Minibinder design against a Bacillota spermine/spermidine acetyltransferase

The target was a spermine/spermidine acetyltransferase from Bacillota, an enzyme that acetylates polyamines.

Target sequence: MNLHLEEVTIKNWRSIAALKANENQQNFIESNAYSLAEWKFVPDFHPKAIYDNNKLIGFAMYGYFKKETRLWLDRFMIDYKYQNKGYGKSSLELLISVMINEYKCNKIYLSTFKDNIGAIKLYEKFGFEFNGEFDENGELIMVLKV

Starting binder, a helical minibinder of 63 residues: DKLEEMKALLEILGIAFNEEMDKLEKGEMKTKKGKNSFIRLLDWMEPFNPEVTKEVKKEIKKQ

In silico complex, binder last:
Amino acid sequence: MNLHLEEVTIKNWRSIAALKANENQQNFIESNAYSLAEWKFVPDFHPKAIYDNNKLIGFAMYGYFKKETRLWLDRFMIDYKYQNKGYGKSSLELLISVMINEYKCNKIYLSTFKDNIGAIKLYEKFGFEFNGEFDENGELIMVLKV
Amino acid sequence: DKLEEMKALLEILGIAFNEEMDKLEKGEMKTKKGKNSFIRLLDWMEPFNPEVTKEVKKEIKKQ
């Protein structure tokens, strides 16, 4: 396993857009095509492709939203074919490391639905905790202090 | 290349719109997040056809 992030380019965007979460997860996150379209209209968050060597396995978006001072992991998904193989844990570890180094931040925020149990368990293993807030969609806001 | 970027954006928008329309037509637009996200996509696409985006927004709110 050799995980790394790559930029979205003209050469890989179709492959990124074709990634799909498990069917039972698709209501928890926007599709990758939606996220790529959003990036062009709201460029605050930066899309990244997640690779294991030359194999595209997932997608993430992160950054500061507009004038907010909070650093968000806004999108994070692993393609259904690569789930339950340790890619979720290893990719989140990579993302946290990259975000800390890139932004020199001391907190990372994310949101998730309360019934997205698998994601919550993963986030808690990394030290994310519910901060008492909900976003406009009713999602729990969780914070990692770094 | 700006032309290739424009072509990619148009294709991405089409993919995103068709995926959201498919969910809406199947009655599968179940979450507030999903509805809000599609409404935002329609706002970005409004210049293409304001009448269609208005009608699709009405349908989203019925579900």

The site included a largely helical target surface (W13, R14, A33, Y34, L36, A37, K40, F41), met mostly by binder helix 1, and acidic loops (E30, E136, N137, E139), met by helix 2. All structures and binding outcomes here were computed, not measured. Each mutant was built on and compared with the working design, the best design up to that point.

1. L9T+K32F+G34Q. Binder L9 had rested on target K40, K32 had touched N137 and hydrogen-bonded to the E136 backbone, and G34 had no stable contact. With these substitutions, binding was predicted to improve, and the mutant became the working design. T9 and F32 kept the packing, though the backbone bond was lost. Q34 added a hydrogen bond to target N27, a plausible but unisolated source of the gain.

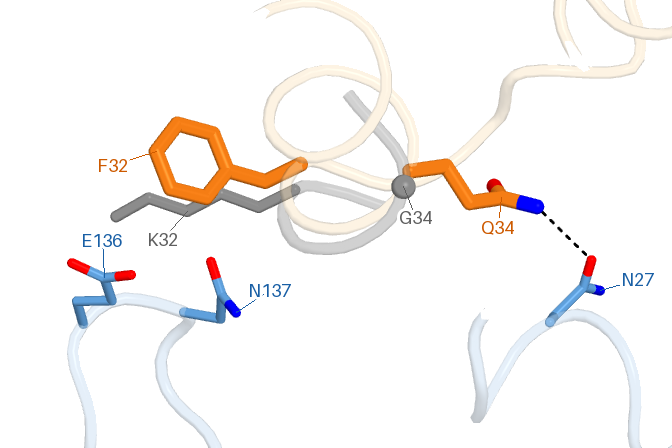
K32F and G34Q near target N27, E136 and N137, with old side chains gray, new ones orange and target residues blue. Here and below, any dashes link polar atoms that lie close in one sampled model; the description keeps to bonds found in a majority of the models.

2. F32W+K33M. Binder F32 had lain against target N137, while K33 had formed salt bridges with E30 and E139 and a hydrogen bond to the F28 backbone. Edited this way, the binder was expected to bind less strongly, and the mutant was dropped. W32 also reached target E136, and M33 packed on I29, E30, F113 and N137. Packing probably could not replace a positive charge between two glutamates.

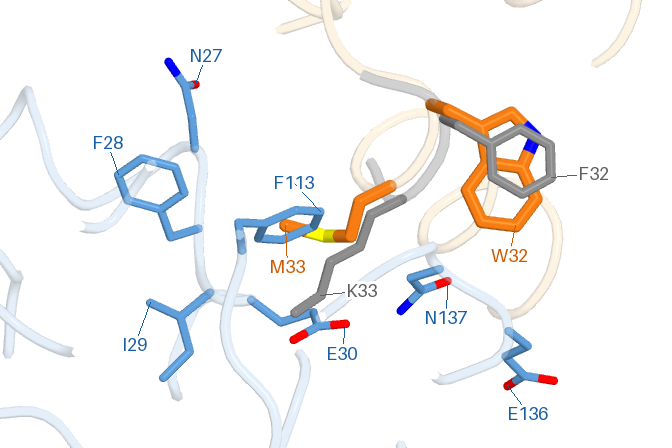
K33M and F32W beside target F28, E30, F113 and N137.

3. E19W+F32W. Binder E19 had hydrogen-bonded to target S31 and paired with target K20; F32 had touched N137. In the model, the pair appeared to leave the binder far worse at binding, and it was not kept. W19 lay against target K20, Q26 and S31, and W32 only grazed N137. Losing both polar interactions of E19 may have outweighed a new bond from binder K23 to target Q26.

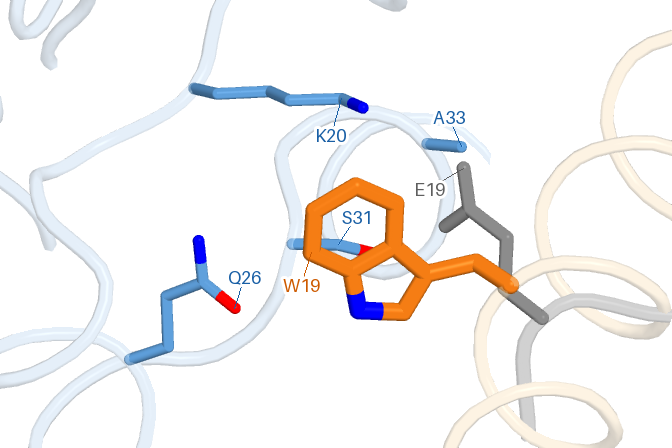
E19W with target K20, Q26, S31 and A33.

4. I12L+I15V. Binder I12 had sat against target W13, L36 and A37, and I15 against W13 and A33. The computed verdict was detrimental, so both isoleucines stayed. L12 kept its partners and added A33, but the shorter V15 lost W13. This hydrophobic patch may have been sensitive to side-chain shape.

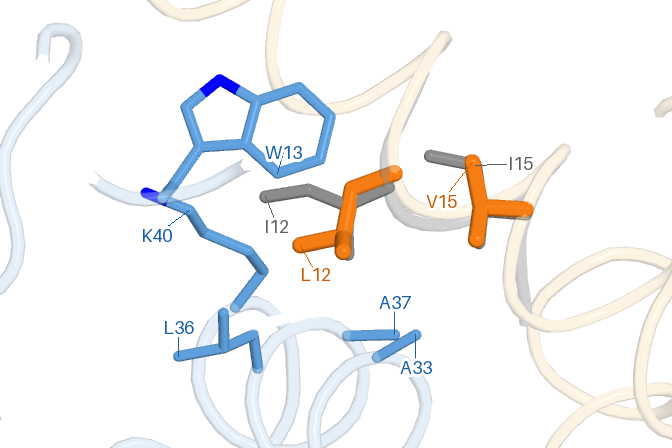
I12L and I15V against target W13, A33, L36 and A37.

5. A16V+N36L. Binder A16 had packed against target A33, and N36 had brushed N137. With these introduced, binding was predicted to weaken sharply, and the mutant was discarded. V16 reached target Y34, while L36 only skimmed E136 and N137. Binder I15 lost target A33 and L41 lost Y34, suggesting that the branched valine wedged its neighbours away.

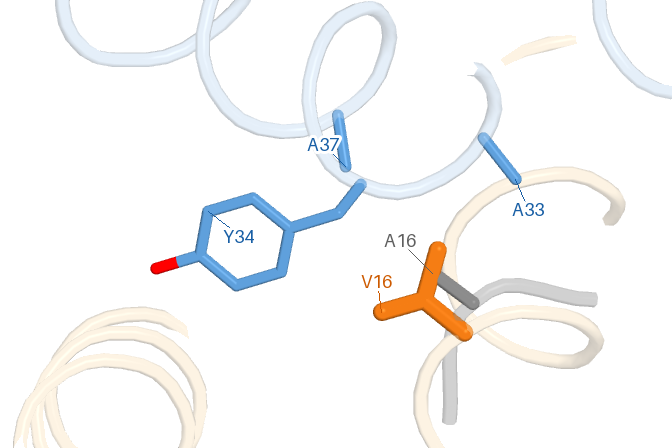
A16V near target A33, Y34 and A37.

6. E20F+R40K. Binder E20 had hardly touched target Y34, and binder R40 had lain near the like-charged target R75. The edited binder was expected to bind more strongly and became the working design. F20 packed on target Y34 and the new lysine formed a salt bridge with E136, although binder S37 lost a backbone bond to Y34. The aromatic contact, the better-placed charge or both may have helped.

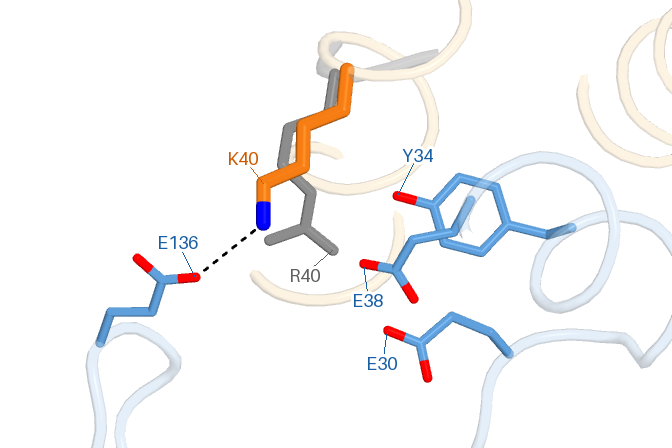
R40K among target E30, Y34, E38 and E136.

7. E19M+K23Q+K33E. Binder E19 had bonded to target K20 and S31, K23 had grazed Q26, and K33 had bridged E30 and E139. These changes appeared to make the modelled binder much poorer at binding and were rejected. No reliable bound structure emerged, so new contacts could not be read. A glutamate between two target glutamates would probably be repelled.

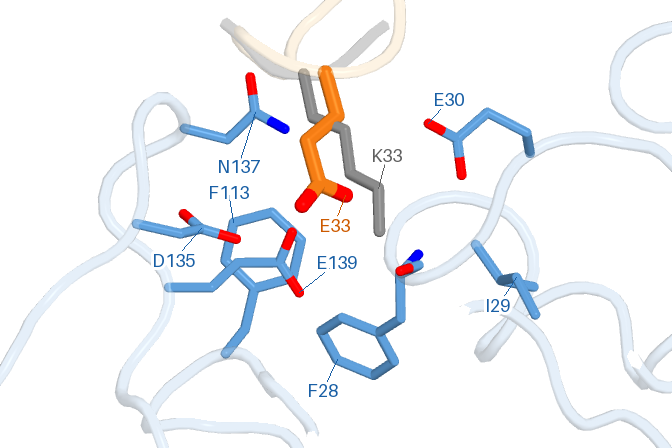
K33E laid onto the working design's pose, near target E30, F113, N137 and E139.

8. I15V+Q34N. Binder I15 had touched target W13 and A33, and Q34 had both packed against and hydrogen-bonded to N27. The predicted effect was strongly detrimental, and the working design stood. V15 kept both partners this time, and N34 kept only the hydrogen bond. Packing also disappeared between binder A8 and target W13, K33 and E139, and W44 and V42. The shorter side chains may have shifted the binder's seating.

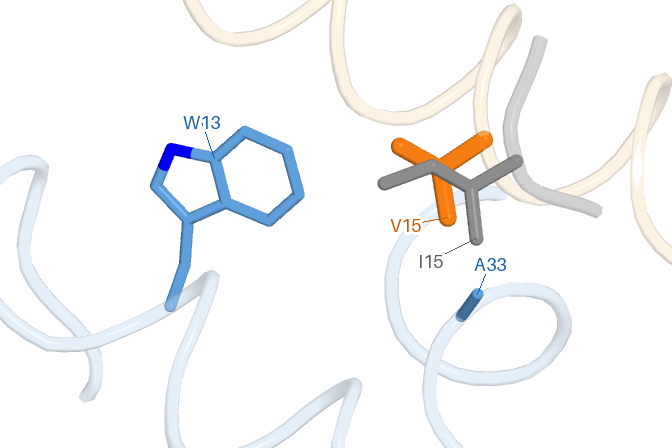
I15V beside target W13 and A33.

9. E11D+I15T+K33Q. Binder E11 had paired with target R14, E11 and I15 had both touched W13, and K33 had bridged E30 and E139. Once these were introduced, predicted binding weakened, so none was retained. D11 and T15 preserved their contacts. Q33 bonded to the target N27 backbone instead of F28 and made no salt bridges, the likeliest cost.

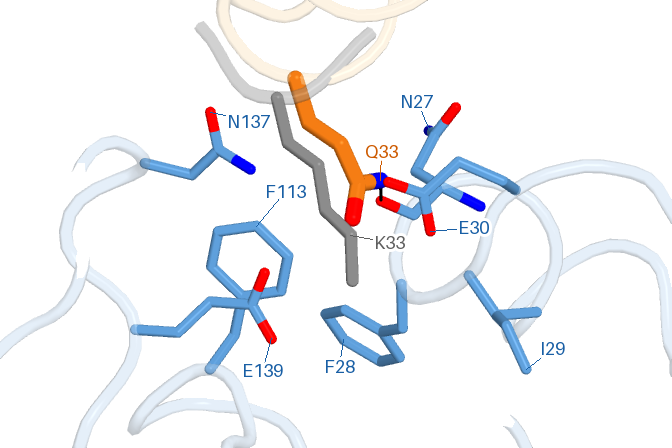
K33Q with target N27, F28, E30 and E139.

10. T9E+N36T. Binder T9 had rested on target K40, and N36 had hydrogen-bonded to N137. So edited, the binder was expected to bind far less strongly, and it was set aside. E9 gained a salt bridge with target K40, but T36 lost the hydrogen bond, and binder L13 and W44 came away from target F41 and V42. The new charge pair apparently did not offset these losses.

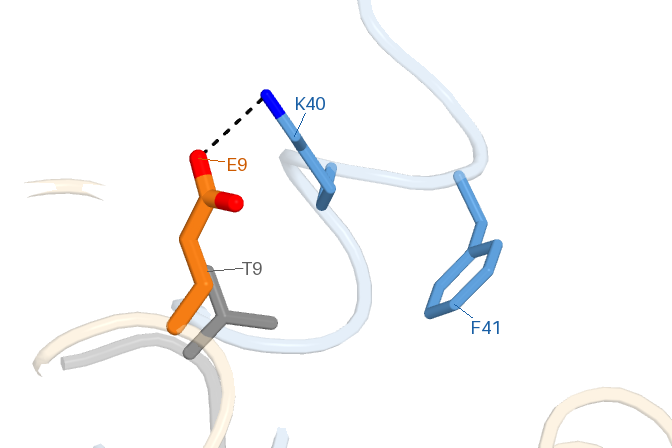
T9E next to target K40 and F41.

11. E11Y+S37A. Binder E11 had touched target W13 and paired with R14; S37 had touched Y34 and hydrogen-bonded to E30. In the model, the mutant appeared far worse at binding and was not carried forward. Y11 packed on W13 and R14, and A37 on Y34, but both polar links were gone. Either loss could have explained the drop.

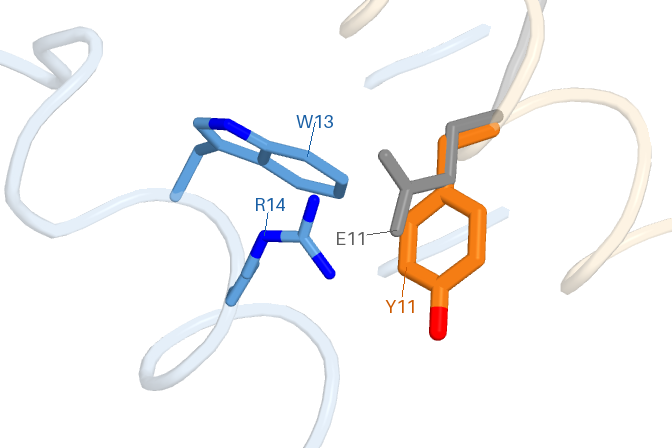
E11Y against target W13 and R14.

12. A8E+T53A. Binder A8 had touched target W13, while T53, in helix 3, had no lasting target contact. The computed verdict was beneficial, and this became the working design. E8 kept W13 and added packing and a salt bridge with target K40, and binder T9 gained F41. A53 stayed off the interface, making E8 the likelier cause, though it was not tested alone.

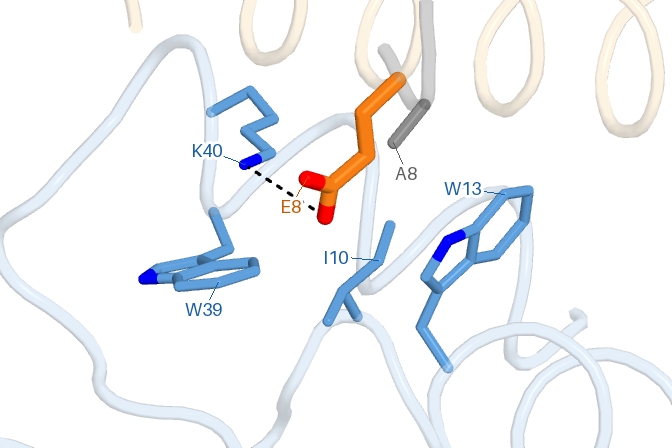
A8E among target I10, W13, W39 and K40.

13. F32H+K33L. Binder F32 had packed on target N137, and K33 had bonded to E30, E139 and the F28 backbone. With this pair introduced, binding was predicted to weaken, and the mutant was dropped. H32 scarcely reached N137, and L33 made only packing contacts, with target F28, I29, E30 and F113. Binder S37 also lost its bond to E30, so the acidic loops were probably left short of partners.

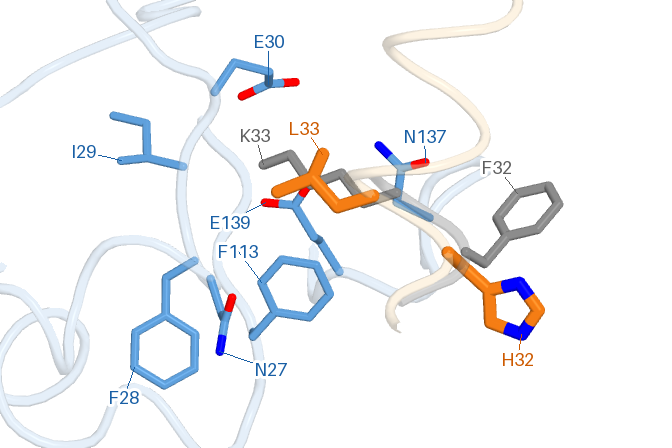
K33L and F32H near target F28, E30, F113, N137 and E139.

14. I12V+N36Y. Binder I12 had packed against target W13, L36 and A37, and N36 had hydrogen-bonded to E136 and N137. The edited binder was expected to bind much less strongly and was discarded. The model could not place it with confidence. Valine may have underfilled the hydrophobic patch, or tyrosine crowded the loop, but no contacts were available to tell.

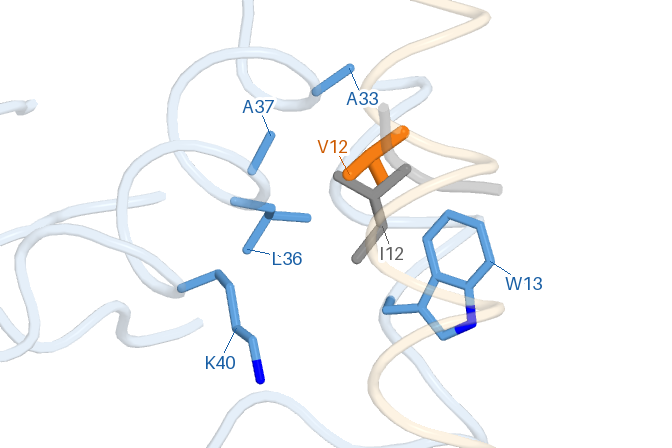
I12V with target W13, A33, L36 and A37.

15. A16L+S37Y+K40N. Binder A16 had touched target A33, S37 had bonded to E30, and binder K40 had paired with E136. The modelled mutant appeared far worse at binding and was rejected. L16 spread onto target F28 and Y34, Y37 bonded to R75, and N40 to Y34. However, the links to E30 and E136 vanished, binder I12 lost target L36, and I15 lost W13 and A33. The added bulk probably displaced helix 1.

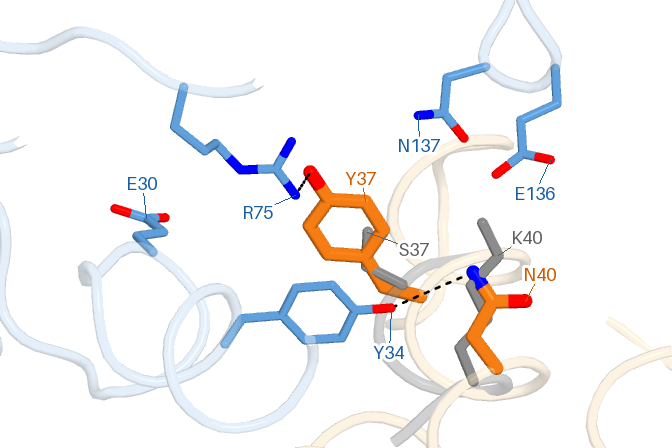
S37Y and K40N near target E30, Y34, R75 and E136.

16. E4S+A16V+F32Y. Binder E4 had brushed target I10, A16 had touched A33, and F32 had touched N137. The predicted effect was strongly detrimental, leaving the working design unchanged. S4 made no steady contact, Y32 kept N137, and V16 added Y34. Binder Q34 lost its bond to target N27 and, as in mutant 5, I15 lost A33 and L41 lost Y34, again suggesting crowding at position 16.

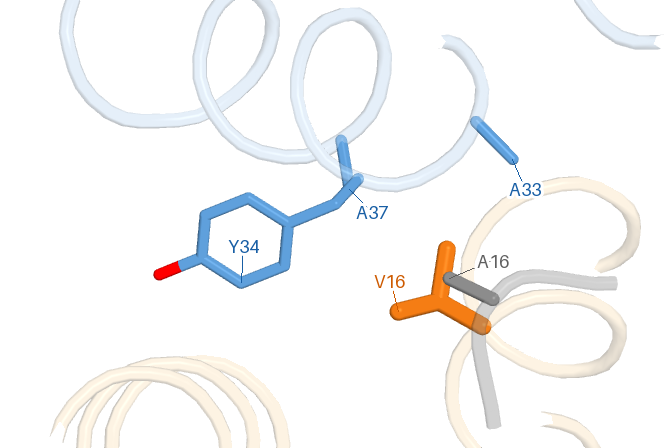
A16V beside target A33, Y34 and A37.

The best design overall was mutant 12, carrying A8E+L9T+E20F+K32F+G34Q+R40K+T53A. It was predicted to bind far better than the starting binder, with a confidently modelled interface.

Final sequence: DKLEEMKETLEILGIAFNEFMDKLEKGEMKTFKQKNSFIKLLDWMEPFNPEVAKEVKKEIKKQ

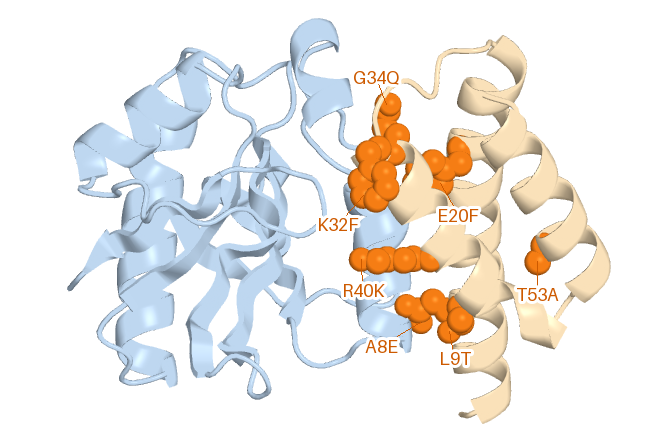
The final complex, with the target pale blue, the binder pale orange and side chains that differ from the start as orange spheres.

Because substitutions always came in groups, preferences at single positions remained inferences. On the target's helical surface, the predictions favored close hydrophobic packing: binder I12 and I15 around target W13 and A33, a small A16 against A33, L13 and W44 on F41, and F20, L41 and W44 around Y34. Along its edge they favored binder glutamates, with E8 facing target K40, E11 facing R14 and E19 bonding to S31.

On the loop side, the predictions favored lysines and hydrogen-bonding side chains: binder K33 between target E30 and E139, binder K40 at E136, S37 at E30, N36 at E136 and N137, and Q34 at N27, with F32 resting on N137. They argued against enlarging position 16, shortening or reshaping the two isoleucines, removing the positive charge at 33, or trading the polar bonds at 11, 19, 36 and 37 for packing alone.